Designing a minibinder for a bacterial TPM domain-containing protein

The binder covered a largely hydrophobic helix face on the target, a bacterial TPM domain-containing protein, along with the loops and strand beside it.

Target sequence: MRWYKNIYLGDNARKKKSAIIAKAEAHRFQHDIYFIVLSSTEGNLLEMMSAVQLLQPHYRQPYVWEKLFVVGIAKGYDEAVMTMAAVITDTYNATGAFDVAEYLGIRVDA

Starting binder, 86 residues: MRRRRRRGFEMTVREAEEFMARLREFVLERYPGDREGLRELERLYRRFRRAVDRVPDRDDYIDAEIFRLYLAIFQLLFRLQEERRR

Folding the sequences together gives this model.
Amino acid sequence: MRWYKNIYLGDNARKKKSAIIAKAEAHRFQHDIYFIVLSSTEGNLLEMMSAVQLLQPHYRQPYVWEKLFVVGIAKGYDEAVMTMAAVITDTYNATGAFDVAEYLGIRVDA
Amino acid sequence: MRRRRRRGFEMTVREAEEFMARLREFVLERYPGDREGLRELERLYRRFRRAVDRVPDRDDYIDAEIFRLYLAIFQLLFRLQEERRR
């Protein structure tokens, strides 16, 4: 699991950023925490994944875990939607397009 | 390195109008087979357009009605993405 250096933080997640990241890396239970990740599905932009969902054995496998690139953290579903919308809106305002990875400097400059 | 801490979508009506028109085009292009979803998109977009048309100064920040419609369209987008994924 990789974390964007300028990660988007919902208001309710902001104070708990370090604890949320540490618990995720330790595969610990976290109530009502959502991660905004770059999508691997063609045509999609971002995906919302709950901390509970990431506890499933499938996501513990290295080849799955290593592909997860987190660009946002939110506490609560409504905050997660707003966080995803903010990433996409910023991408469009900066570039005139919807290529989130390019705007954030992920894989485009490599 | 720049930090991105924007929230509450502090954008002008002009910016929202341009963005939502482009987002609508993107959704129509990427999800053409979801007729029910596209019907809902067009319904929400018409309400968005009507709310924008009522604002006399497009350099004002978006109001609560425009913001709610903006979020509703994103919720629809994420539902469409989820259905395409599975």

The target helix presented V81, M82, M84, A85, A86, I88, T89 and Y92. Target L45 and F98 extended this surface from nearby loops, while D11 and E47 offered negative charges. The binder approached with an arginine-rich N-terminal loop and its helices 1 and 3. All structures and effects on binding described here are a model's presumably reasonable guesses, and none was measured.

Round 1. Three binder substitutions, F to P at position 9, F to M at position 67 and L to F at position 71, left predicted binding about the same. In the loop, P9 gave up the phenylalanine's contact with target A85 and A86. On helix 3, F71 spread from target M82 onto D78 and V81, while position 67 still only grazed M82. A loss and a gain may have cancelled. The starting design remained the current lead.

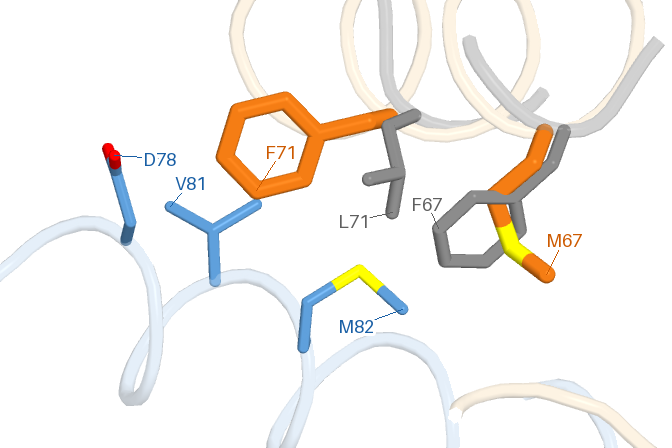
Binder L to F at position 71 and F to M at position 67 near target D78, V81 and M82, with old side chains gray, new ones orange and target residues blue. Here and below, any dashes link polar atoms that lie close in one sampled model; the description keeps to bonds found in a majority of the models.

Round 2. With E to R at position 18, R to N at position 22 and F to R at position 26, predicted binding was far weaker. In the current lead, these helix 1 residues had together covered target Y92, F98 and L45, with E18 hydrogen bonding to Y92. The variant could not be placed reliably and was dropped. Putting a charge against L45 and F98 was plausibly costly, though any of the three could have been responsible.

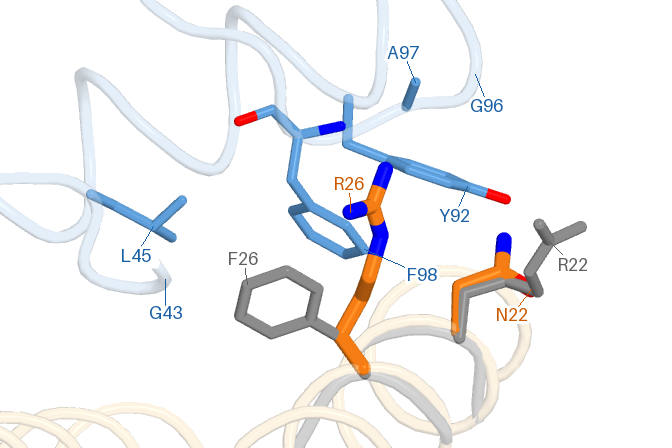
Binder F to R at position 26 and R to N at position 22 near target L45, Y92 and F98, with the variant laid onto the earlier pose.

Round 3. The calculation strongly disfavored R to E at position 7, F to Y at position 78 and R to I at position 85. Binder R7 and R85 had formed salt bridges with target D11 and E47, and F78 had rested on target M84. No dependable binding geometry emerged. Removing both bridges, and setting an acid near D11, offered a likely explanation, and the current lead stayed.

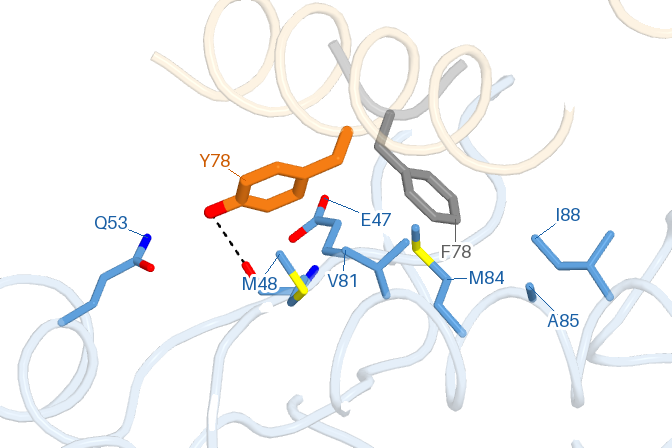
Binder F to Y at position 78 among target M48, V81, M84 and I88.

Round 4. Changing R to I at position 6, R to F at position 7 and E to P at position 18 gave a poorer predicted binder. Position 6 made no lasting contact either way. Binder F7 found target M82 but could not pair with D11, and P18 lost the hydrogen bond to target Y92. Proline also lacks the backbone NH used within a helix. The new hydrophobic contact apparently did not repay these costs, and nothing was kept.

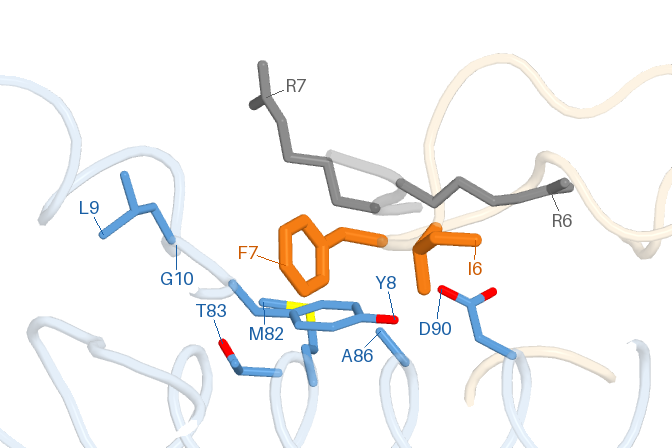
Binder R to F at position 7 and R to I at position 6 near target Y8, M82 and A86.

Round 5. R to S at position 2, E to Q at position 15 and F to Q at position 26 were predicted to diminish binding sharply, and were discarded. Positions 2 and 15 had no stable target contact before or after. Binder Q26 still reached target F98 but no longer L45, and binder Q81 lost its backbone hydrogen bond to target N44. Suspicion fell on position 26, where a polar amide had replaced a ring facing hydrophobic residues.

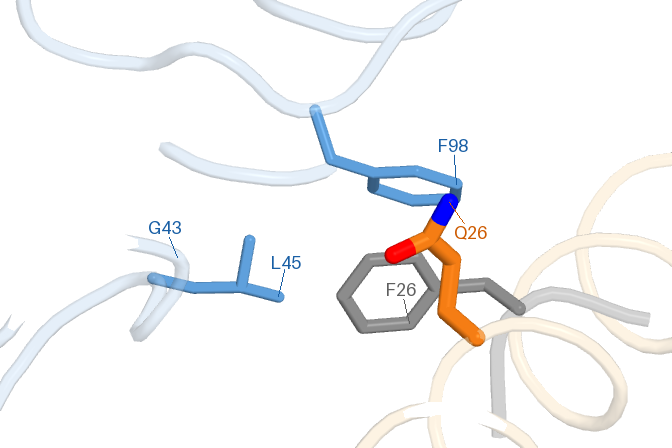
Binder F to Q at position 26 beside target G43, L45 and F98.

Round 6. Predicted binding was stronger with L to F at position 23 and Q to A at position 75. On helix 1, the larger F23 kept target F98 and also reached I88. On helix 3, A75 still met target V81, now without a polar amide. Binder R30, Y31 and Q81 lost hydrogen bonds to target G43 and N44, although Q81 gained contact with E47. Better hydrophobic fit seemed to outweigh those losses, and the pair was carried forward as the current lead.

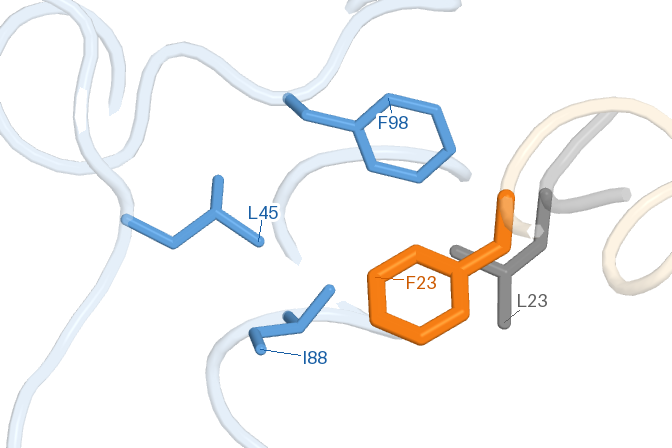
Binder L to F at position 23 beside target L45, I88 and F98.

Round 7. L to F at position 77 made little difference to predicted binding. This helix 3 leucine had only brushed target M84 and I88, whereas the ring settled against L45. Binder F78 gained target I88 but lost M48, and binder F19 and Q81 lost I88 and E47, respectively. The extra bulk appeared simply to redistribute contacts, and the current lead kept L77.

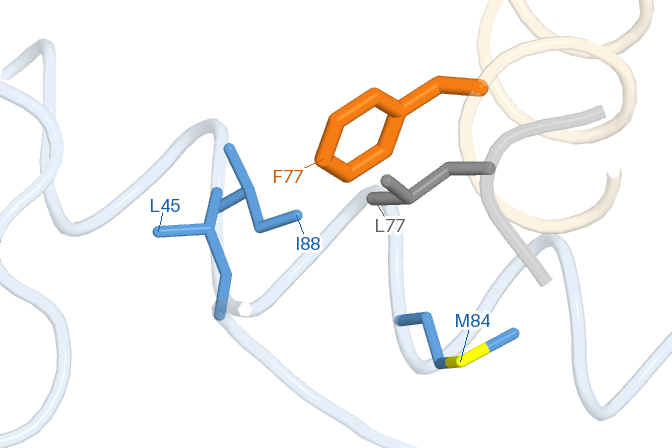
Binder L to F at position 77 beside target L45, M84 and I88.

Round 8. On its own, R to N at position 30 was disfavored by the calculation. This helix 1 arginine had made only glancing contact with target E42, and the asparagine did likewise with G43. Such faint contacts did not explain the decline, though a longer-range attraction to the acidic E42 may have been lost. R30 was retained.

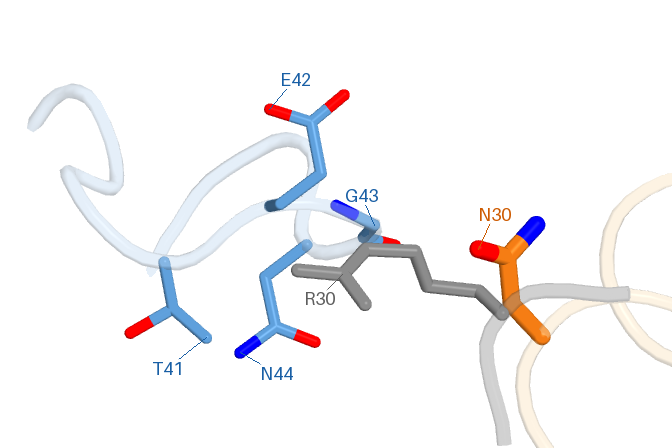
Binder R to N at position 30 beside target T41, E42, G43 and N44.

Round 9. A to M at position 75 with R to L at position 85 made a poorer predicted binder. Binder M75 touched target V81, as alanine had, while L85 exchanged the salt bridge with target E47 for contact with T41. Binder Q81 also lost E47, and binder F9 lost target T89. The missing charge pair was a plausible cause, but so was added bulk at position 75. Neither substitution was adopted.

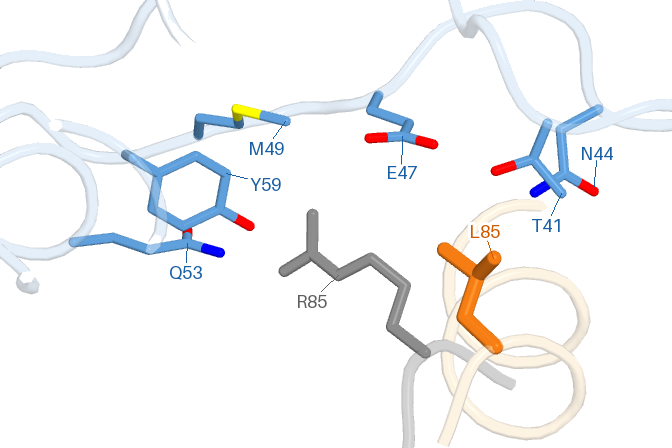
Binder R to L at position 85 near target T41, N44 and E47.

Round 10. After E to W at position 18 and F to H at position 23, predicted binding was much weaker. Binder E18 had only skimmed target Y92 in the current lead, while F23 had lain against I88 and F98. The variant's position on the target was uncertain. Polar histidine may have suited that hydrophobic patch badly, or tryptophan may have crowded Y92. The current lead stood.

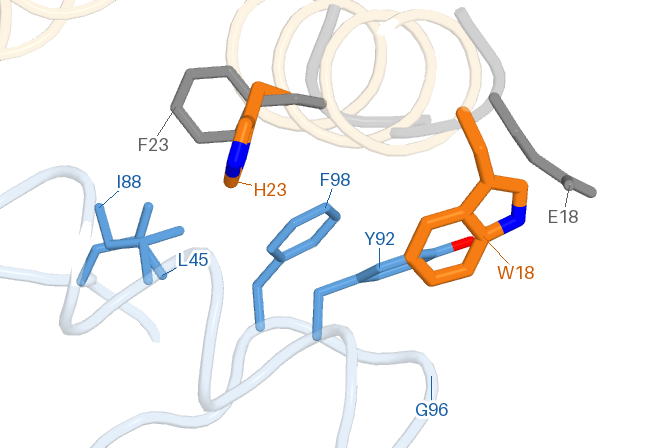
Binder F to H at position 23 and E to W at position 18 near target I88, Y92 and F98, with the variant laid onto the earlier pose.

Round 11. The combination of E to Y at position 18, F to I at position 23 and Q to W at position 81 was heavily disfavored by the calculation. It removed the binder ring against target I88 and F98, along with the glutamine that hydrogen bonded to the backbone of target L46. With no trustworthy placement, the damage could not be assigned, and the variant was set aside. Isoleucine's hydrophobicity had not been enough in this combination.

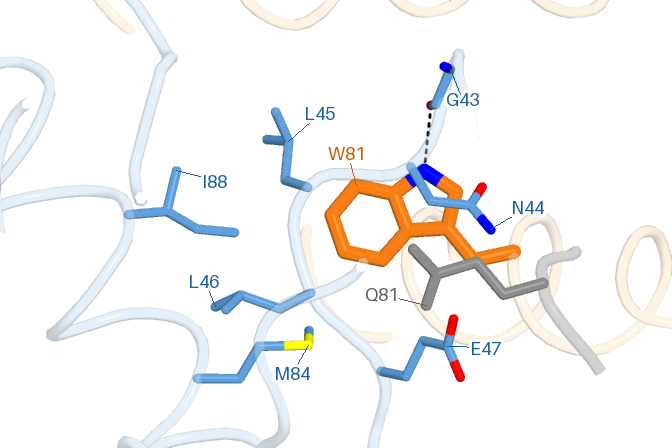
Binder Q to W at position 81 near target N44, L45, L46 and E47.

Round 12. R to Y at position 30, Q to S at position 81 and E to F at position 82 were together predicted to diminish binding. Binder Y30 and F82 made only light contacts, with target E42 and L45 and with Q53, respectively. Binder S81 lost the hydrogen bond to target L46, probably being too short. Binder Y31 gained target L45, but that apparently did not compensate, and the current lead was unchanged.

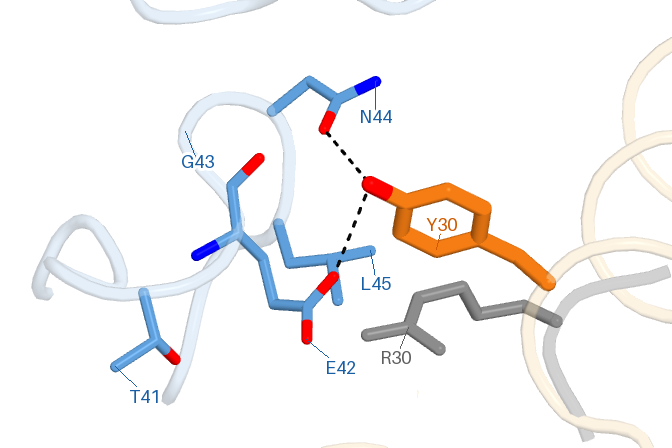
Binder R to Y at position 30 beside target E42, G43 and L45.

Round 13. F to Y at position 74 and A to E at position 75 yielded a far poorer predicted binder. In the current lead, these helix 3 neighbors had sat against target A85 and I88 and against V81, respectively. The variant had no convincing docked arrangement and was not kept. Burying a hydroxyl or a carboxylate strips away its water, a likely penalty on this nonpolar face.

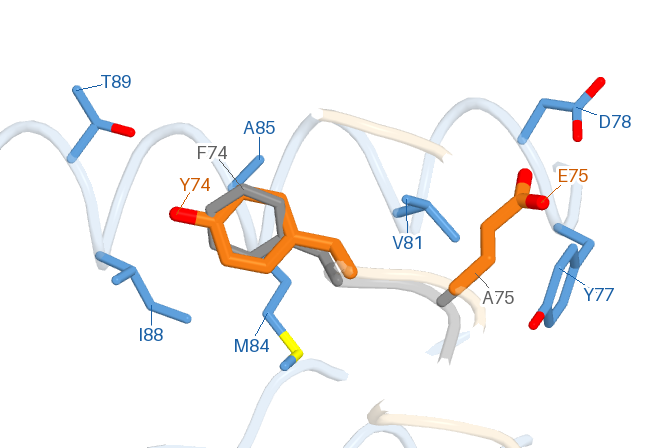
Binder F to Y at position 74 and A to E at position 75 facing target V81, A85 and I88.

Round 14. G to L at position 8 was predicted to boost binding greatly. This loop glycine had made no sustained contact, whereas leucine nestled against target M82, A85, A86 and T89. The small alanines presumably left room for it. Binder R5 now engaged target N6 and Y8, and binder E18 regained its hydrogen bond to target Y92, although binder F9 and Q81 lost T89 and E47, respectively. The leucine seemed to anchor a loose loop, and this design became the current lead.

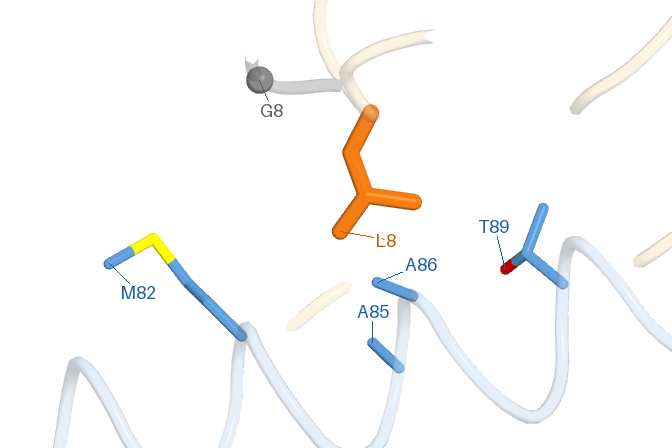
Binder G to L at position 8 against target M82, A85, A86 and T89, with the old binder laid onto the new pose.

Round 15. R to G at position 84 left predicted binding essentially unchanged. This helix 3 arginine had hydrogen bonded to the backbone of target E42 in the starting design, but had no persistent contact in the current lead, and glycine made none either. There was apparently little to lose, and R84 stayed.

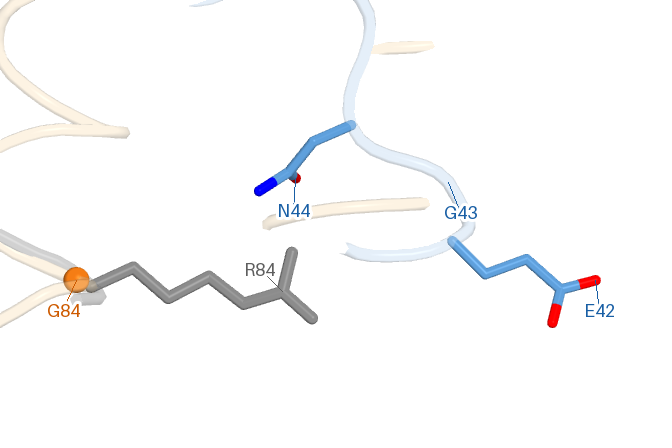
Binder R to G at position 84 near target E42, G43 and N44.

Round 16. F to W at position 26, F to V at position 78 and E to R at position 82 made a better predicted binder, and all were kept. Binder W26 covered target L45 and F98 with a broader ring. The smaller V78 held target M48 and added M84, while position 82 still only grazed M48. Improved hydrophobic fit was a reasonable inference, but no substitution could be credited alone.

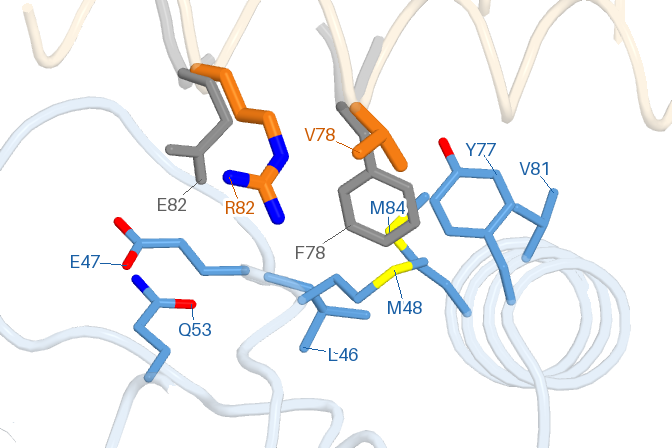
Binder F to V at position 78 and E to R at position 82 near target E47, M48 and M84.

The best design overall combined the substitutions of rounds 6, 14 and 16. Its predicted binding was far stronger than the starting design's, with a confidently modelled interface.

Final binder: MRRRRRRLFEMTVREAEEFMARFREWVLERYPGDREGLRELERLYRRFRRAVDRVPDRDDYIDAEIFRLYLAIFALLVRLQRERRR

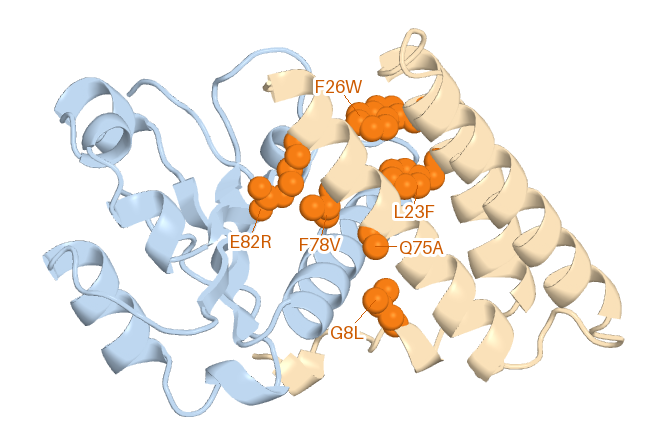
The whole final complex, with the target pale blue, the binder pale orange and side chains that differ from the start as orange spheres.

Against this target, the predictions favored broad hydrophobic coverage. The clearest single gain was binder L8 on the patch around target A85 and A86. Binder F19, F23 and W26 supplied aromatic rings around target F98, with F19 reaching I88 and W26 reaching L45. Along the target helix, the favored design placed L71 on M82, F74 on A85 and I88, a small A75 on V81 and a compact V78 on M48 and M84.

Around that core, the predictions favored keeping polar partners: binder R7 and R85 for target D11 and E47, E18 and R22 for Y92, Y70 for T89, and Q81 for the L46 backbone. Binder R30 was also worth keeping despite its faint contact. They argued against polar or charged side chains at binder positions 23, 26, 74 and 75, and against trading the salt bridges for hydrophobic residues, although these cautions came from substitutions made in combination.